A binder for this site has little in the way of a ready-made scaffold to grip: much of the surface is loop, and its greasy side chains lie among charged and polar ones. The chemical problem is to cover the first kind without stranding the second away from water. The target is a putative restriction endonuclease domain-containing protein from Cyanobacteriota, possibly a single domain of it, and the binder is a 66-residue minibinder. Nothing here is measured; all structures and binding effects come from a model.

Target sequence: MVQAPTQTLTLEEFLKLPETKPASEYIDGEIIQKPMPQGKHSKLQGKLVTTINNIVEEQKIALAFPELRCTFGGRSIVPDVVVFAWERIPLDESGDIANVFAAAPDWTIEILSPDQSQTKVTGKILHCLKYGTKLGWLVDPDEKSVLVYPPGQQPELLEQPEDVLPVPDLVKDFRLTVGDLFGWLRII

Starting binder: QKLTEEEAYELYIQFLNARVNGDPDRTFTFDGIDLTAREAAERILEWAEDAGEDELAEYLREYLAQ

Structure prediction before any mutation:
């Protein structure tokens, strides 16, 4: 018996499927579920969004979004935090923020969870950079380090508490050290 | 043996990836048991109906009716 060729779901078909909990991503014909977030991941994710938006939102510079589905370049991903320049935020017909984001963010931030493949998470950042993202962060709460991915350059590992984390030019007033970031996990 | 929510979504992902590959007879192992895509859909549907996941249940009923 001759086995028929394998056929994958299209991106369009994937986007019509019932949602999973936690969310799933579509990458190169495969559906991959994100890990359930845990305490360190959730704390950093929430604090990053709040801290960035406290600087950028009132001046209409940009917005940070947690867990936002972004669909571009044949993939549909859900980065932990994304930042879009104000003028790049899609609007619906009423002028409200649209539900569908079909572009790469200006800044993408991934926070590693236990048992998550660093290679697959890195691949999400590299996909963003390919489609116009200006900066990526890979945050490792266990190692207390950040890999910073500028476009077209080698990534930089920042792991000293006094290291200042690079940010995109559009949010240049945002200043944070590695020590500040991981200090958010300390509540005593 | 009832699926937990975590197990049900894990099985649903495997079902989707098996169905997407275009081989309805392909089996995969879940909890030590080999399942086809249709057998997986039946187990997920039972969980979805019990859990009140109405959109997922309707999707799976449509799949199984074919």

The binder's first helix lies across the target, touching residues that include Leu9, Leu17, Thr20 and Ile31. Its third helix meets target Leu17 and Pro18, and the loop before that helix reaches target Lys21. Each variant is built on the best design so far and compared with it.

## Variant 1: Y12E

Binder Tyr12, in the first helix, rests against target Thr20. Replacing it with glutamate brings a large predicted loss, and the model can no longer place the binder reliably. A likely reason is that a broad ring gives way to a charge that is costly to bury.

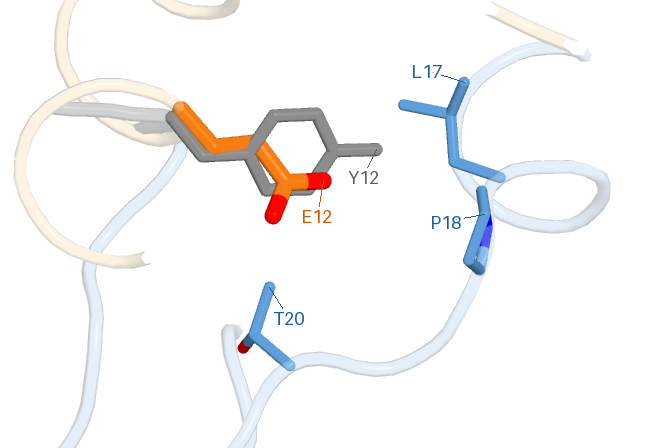
Y12E beside target Leu17, Pro18 and Thr20, with the old side chain in gray, the new one in orange and target residues in blue. In every panel, a dashed line is a polar contact in that particular model; some don't hold up in repeat predictions, and the text doesn't count them.

## Variant 2: Y9Q/V20I/E53D

In the binder, Tyr9 lies against target Thr20 and Lys21, Val20 touches target Thr8 and Leu9, and Glu53 forms a salt bridge with target Lys21. Together, the mutations are predicted to diminish binding.

The new Gln9 hydrogen-bonds to target Gln33, and Ile20 settles against target Leu9, Tyr26, Gly29, Glu30 and Ile31. Binder Leu16 and Arg19 also reach target Leu9. However, the shorter Asp53 loses the salt bridge, binder Ile13 leaves target Ile31, and binder Leu56 leaves target Pro18. These losses may outweigh the additions, though no single mutation can be blamed.

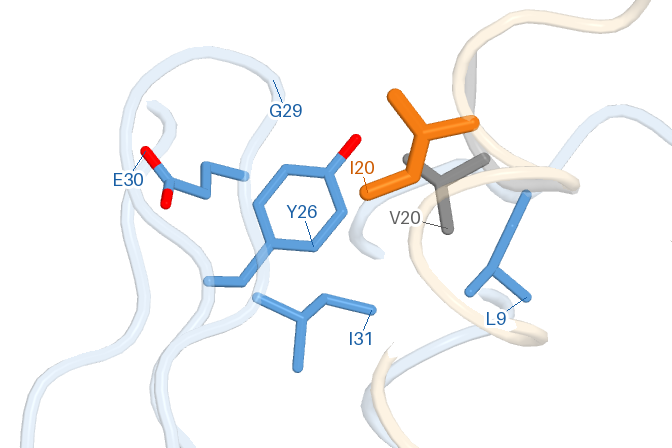
V20I with target Leu9, Tyr26, Gly29, Glu30 and Ile31, the old binder overlaid on the new pose.

## Variant 3: V20H

Binder Val20, in contact with target Thr8 and Leu9, now changes alone to histidine. Predicted binding is essentially unchanged. The more polar histidine finds no lasting partner, while binder Leu16 picks up target Leu9. Either valine contributes little, or that new contact makes up for it.

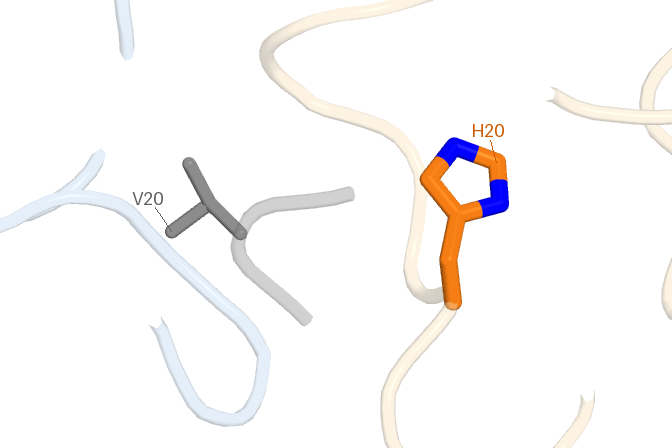
V20H, with the old binder overlaid on the new pose and no target residue near enough to draw.

## Variant 4: E53R

This mutation reverses the charge of binder Glu53, the loop residue paired with target Lys21. It is predicted to destabilize the complex. Arg53 holds on to nothing in the target, and the simplest reading is that an attraction has been lost, perhaps with some repulsion from the lysine added.

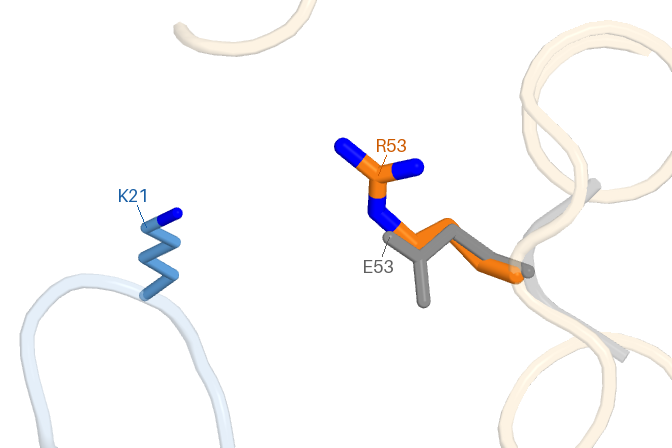
E53R and target Lys21.

## Variant 5: L56W

Binder Leu56, in the third helix, sits against target Pro18. With tryptophan in its place, the variant is inferior by the score.

Trp56 still touches the proline, but the binder shifts. Its Leu16 and Arg19 gain contact with target Leu9, while its Glu53 parts from target Lys21. The bulky ring probably fits only by moving the binder, at the expense of the salt bridge.

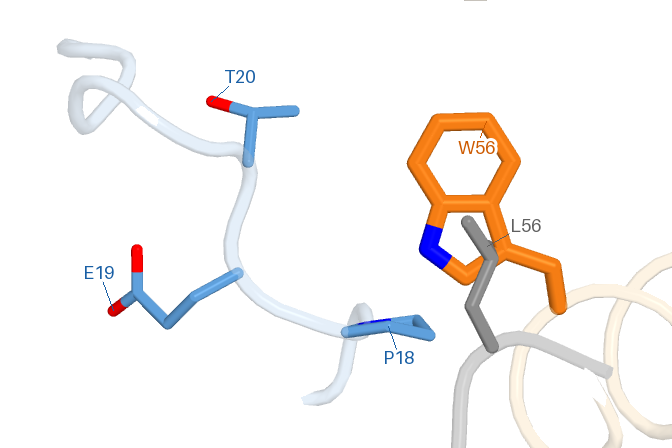
L56W next to target Pro18, Glu19 and Thr20.

## Variant 6: N21Q/G22Q/Y59L

Binder Asn21 touches target Thr6, the neighboring Gly22 has no steady partner, and Tyr59 in the third helix covers target Leu17 and Pro18. The combination yields no clear predicted gain or loss.

Gln21 loses hold of the target, Gln22 grazes target Pro5, Thr6 and Gln7, and Leu59 only brushes the residues that tyrosine covered. These contacts may be peripheral, or opposing effects may cancel.

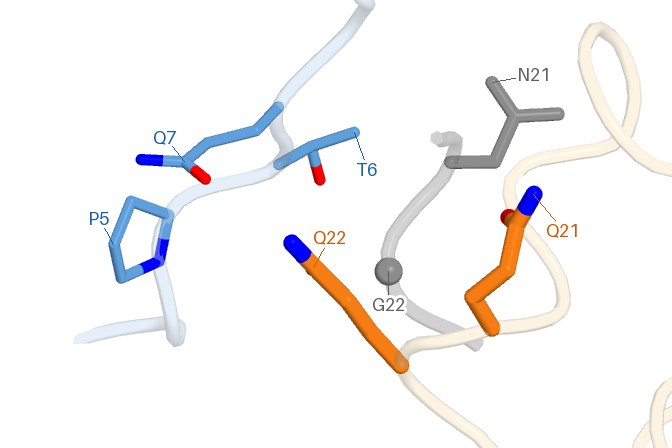
N21Q and G22Q near target Pro5, Thr6 and Gln7, the old binder overlaid on the new pose.

## Variant 7: Y12M

Binder Tyr12, which leans on target Thr20, becomes methionine, a flexible and uncharged side chain. This is predicted to diminish binding sharply, and no trustworthy arrangement of the complex emerges. Since glutamate and methionine both fare badly, charge cannot be the whole explanation. The position seems to need tyrosine itself, perhaps for its flat, rigid ring or its hydroxyl.

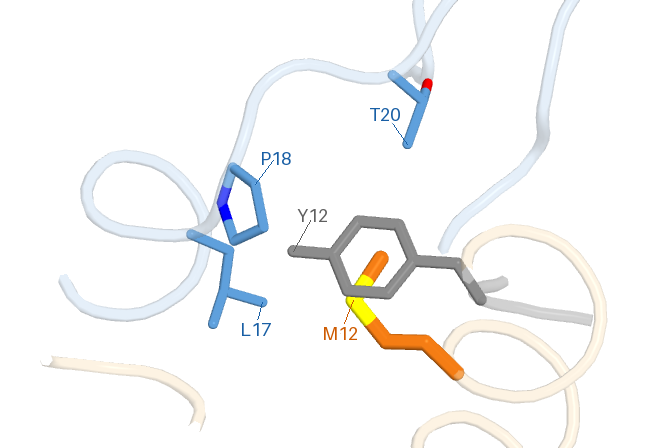
Y12M alongside target Leu17, Pro18 and Thr20.

## Variant 8: A41L

Binder Ala41 lies in the second helix and has no steady contact with the target. Leucine here gives a predicted gain, making this the best design so far.

Leu41 does not reach the target either. Instead, binder Leu16 and Arg19 now press against target Leu9, and Arg19 forms a backbone-to-backbone hydrogen bond with it. The larger side chain may adjust the binder's internal packing and so reposition the first helix. Variants 2 and 5 make these contacts too, but there they come with losses elsewhere.

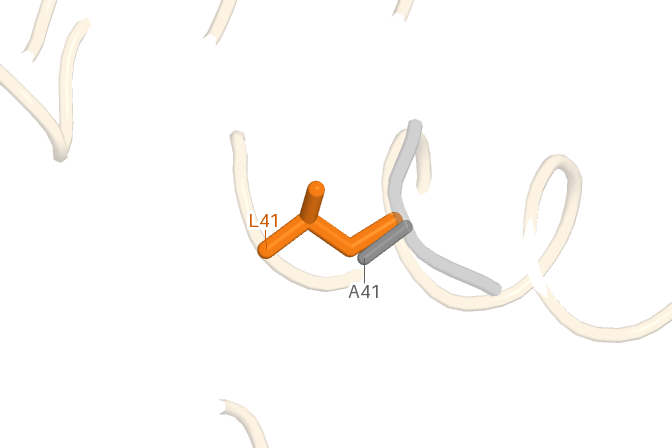
A41L, with no target residue close enough to show.

## Variant 9: L16V

Binder Leu16 now nestles among target Leu9, Leu17 and Ile31. Shortening it to valine is predicted to destabilize the complex severely.

Val16 keeps target Leu17 and Ile31 but no longer reaches Leu9. Binder Arg19 also loses both its packing and its backbone hydrogen bond there. Leucine's extra reach appears to secure this whole corner, and valine's lower preference for helices may add to the cost.

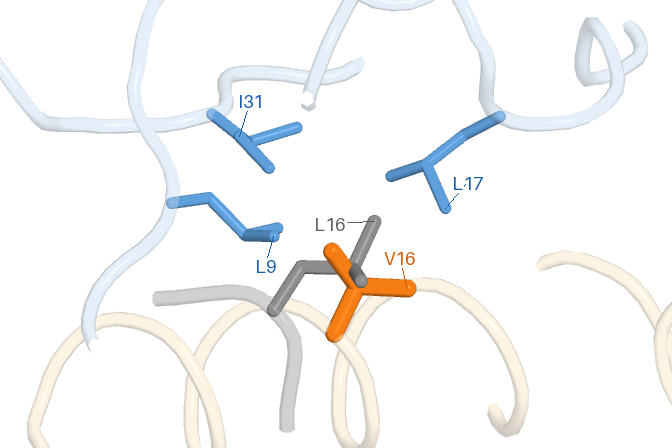
L16V among target Leu9, Leu17 and Ile31.

## Variant 10: E46A

Binder Glu46, in the second helix, makes no lasting contact with the target. The alanine version is superior by the score and is carried forward alongside A41L. Ala46 makes no target contact either, so the contacts do not explain the result. Alanine might steady the helix, or removing a charge might help a rather acidic binder.

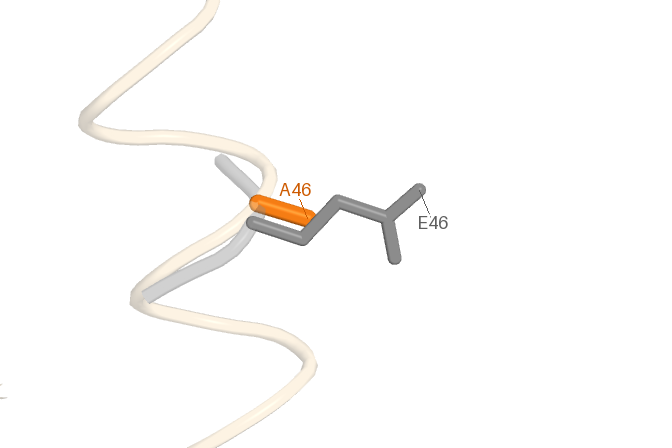
E46A, with no target residue within drawing range.

## Variant 11: Y9D/N17K/E55L

Binder Tyr9 lies on target Thr20 and Lys21. Binder Asn17 touches target Ile31 and hydrogen-bonds to its backbone, while binder Glu55 rests on target Pro18. Changing them together causes a large predicted loss.

The model finds no dependable placement for this variant. Removing an aromatic surface and a well-placed amide could each be costly, but their shares cannot be separated from that of E55L.

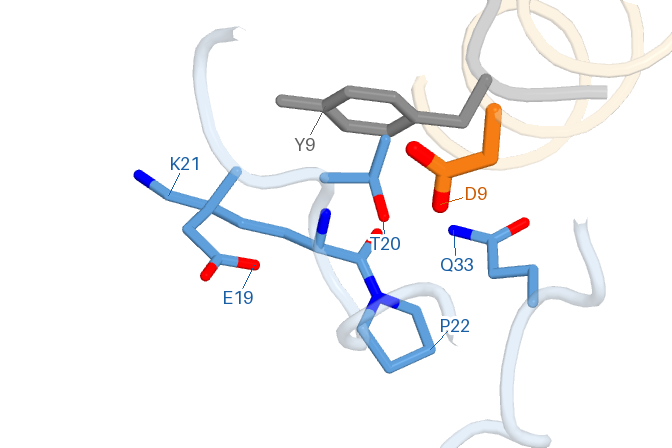
Y9D with target Glu19, Thr20, Lys21, Pro22 and Gln33, the variant overlaid on the earlier design's pose.

## Variant 12: I13V/V20L/N21K

These mutations all fall in the binder's first helix. In the current model, Ile13 touches target Ile31 and Gln33, Val20 touches target Leu9, Gly29 and Ile31, and Asn21 just skims target Gly29. The set is predicted to boost binding, and it joins A41L and E46A in the best design so far.

Leu20 keeps valine's partners and extends to target Tyr26 and Glu30. Val13 retains target Gln33, but both it and binder Leu16 let go of target Ile31. Lys21 of the binder still only skims target Gly29. Broader nonpolar coverage at position 20 is a plausible cause, but it is not isolated, and isoleucine reaches the same patch in the lower-ranked variant 2.

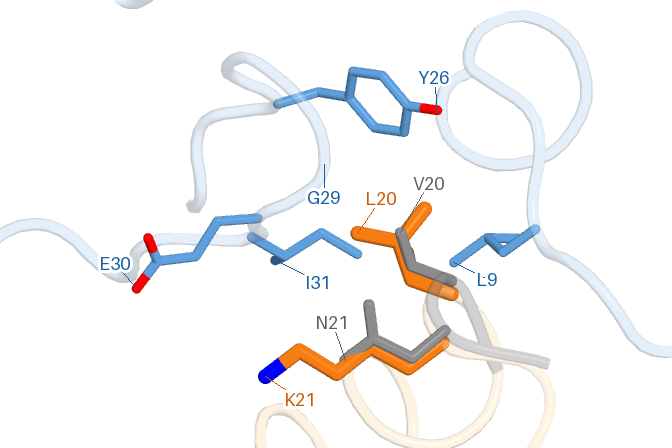
V20L and N21K with target Leu9, Tyr26, Gly29, Glu30 and Ile31.

## Variant 13: F30V

Binder Phe30, in the first strand, has no steady partner on the target. Valine leaves the score about level and also stays out of the interface. Its branched side chain suits strands, which may help the fold tolerate losing the ring.

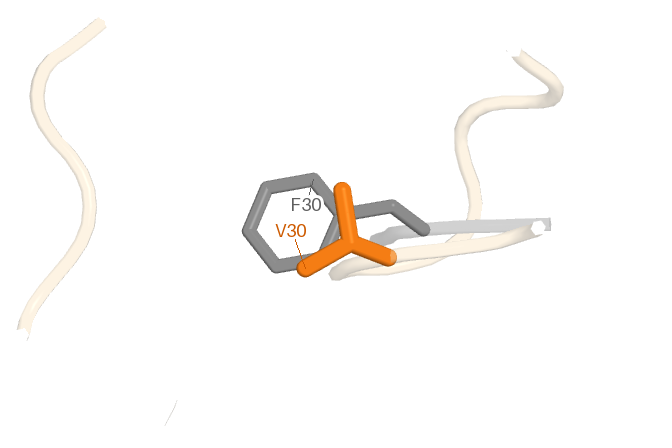
F30V, too far from the target for any of its residues to be drawn.

## Variant 14: L60V

Binder Leu60 belongs to the third helix but does not engage the target. With valine, the predicted stability of the complex hardly moves. Val60 makes no target contact, though binder Tyr12 gains a hydrogen bond to the backbone of target Pro18. An added hydrogen bond need not bring a net benefit, perhaps because it replaces bonds to water.

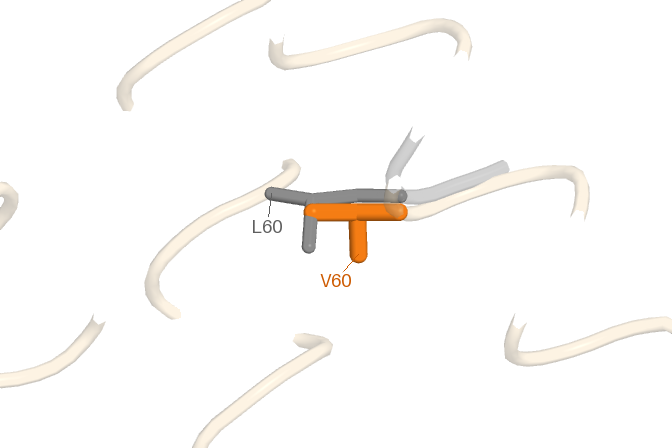
L60V, shown without target residues because none is near enough.

## Variant 15: T27R

Binder Thr27 sits in a loop without a lasting target contact. Arginine neither boosts nor diminishes predicted binding appreciably. Despite its length and charge, it finds no target partner, which probably accounts for the indifference.

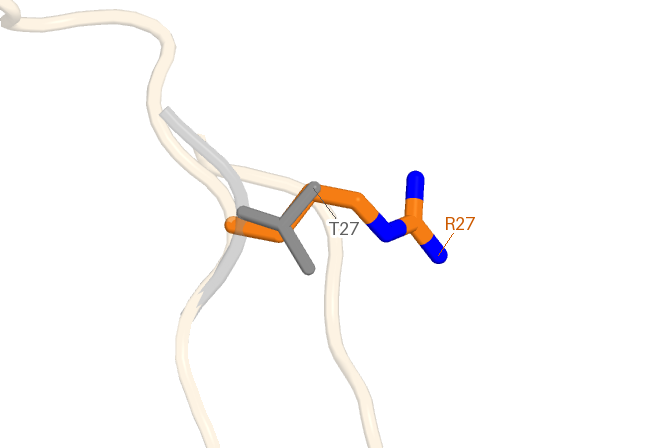
T27R, with no target residue close enough to appear.

## Variant 16: D34E

Binder Asp34, in the second strand, likewise makes no steady target contact. The glutamate version comes out roughly even by the score. It keeps the charge and still does not engage the target, so little seems to change.

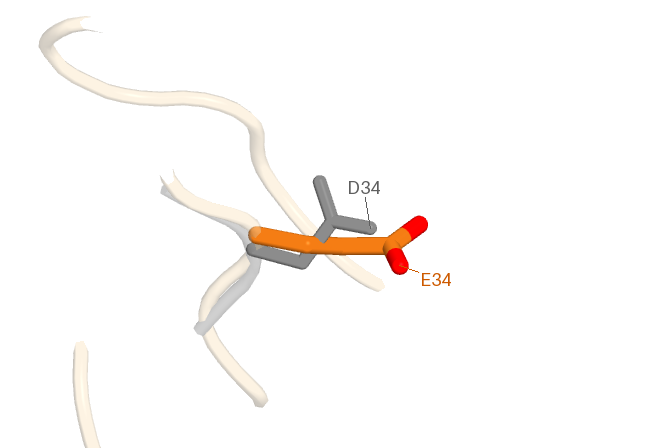
D34E, with all target residues too distant to draw.

## Variant 17: Y9W/R19T/L56F

Binder Tyr9 covers target Thr20 and Lys21, and binder Leu56 meets target Pro18. Binder Arg19 lies against target Leu9 and by now forms a salt bridge with target Glu13. This variant is far inferior by the score.

Trp9 and Phe56 keep their predecessors' partners. Thr19 still touches target Leu9 but cannot form the salt bridge. Elsewhere, binder Glu55 loses target Pro18, while binder Leu16 and Tyr63 gain target Ile31 and Val2, respectively. The missing charge pair and crowding by larger rings are both possible causes, and this variant cannot tell them apart.

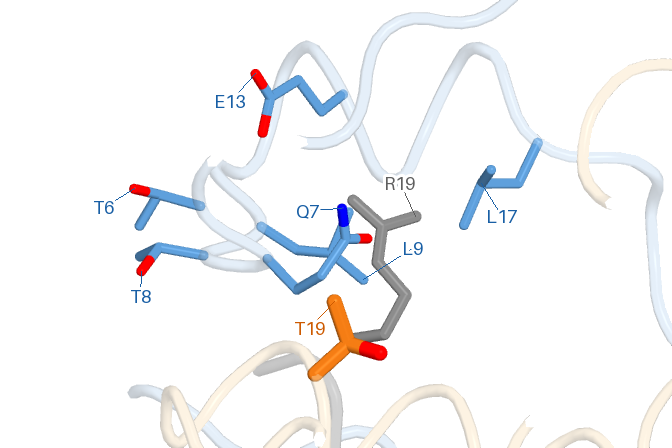
R19T with target Thr6, Gln7, Thr8, Leu9, Glu13 and Leu17.

## What the target wants

The best design overall is variant 12, carrying I13V/V20L/N21K/A41L/E46A. It is far superior to the start by the score, and its interface is modelled with confidence.

Final binder: QKLTEEEAYELYVQFLNARLKGDPDRTFTFDGIDLTAREALERILAWAEDAGEDELAEYLREYLAQ

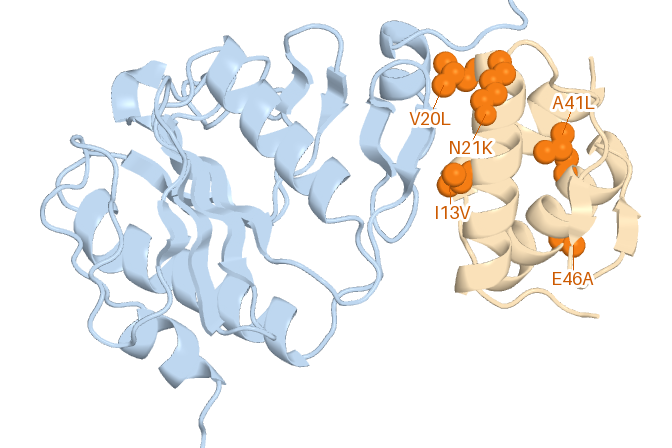
The final complex, with the target in pale blue, the binder in pale orange and side chains that differ from the start as orange spheres.

The predictions favor an interface carried mainly by the binder's first helix. The clearest needs are tyrosine at position 12, against target Thr20, and leucine at 16, long enough to span target Leu9 and Leu17. With less direct evidence, they favor keeping Tyr9 over target Thr20 and Lys21, Asn17 bonded to the backbone of target Ile31, and a nonpolar Leu20 on the patch around target Tyr26 and Ile31.

Charge pairs flank this packing. Binder Glu53 meets target Lys21, and binder Arg19 meets target Glu13, although position 19 is never changed alone. At target Pro18, the predictions prefer a moderately sized leucine at binder position 56, with Glu55 and Tyr59 alongside. Away from the interface they favor Leu41 and Ala46, presumably for indirect reasons.

The changes to avoid, by these predictions, are trading Tyr12 for a flexible or charged side chain, shortening Leu16, putting a positive charge at 53, and crowding position 56 with a bulky ring.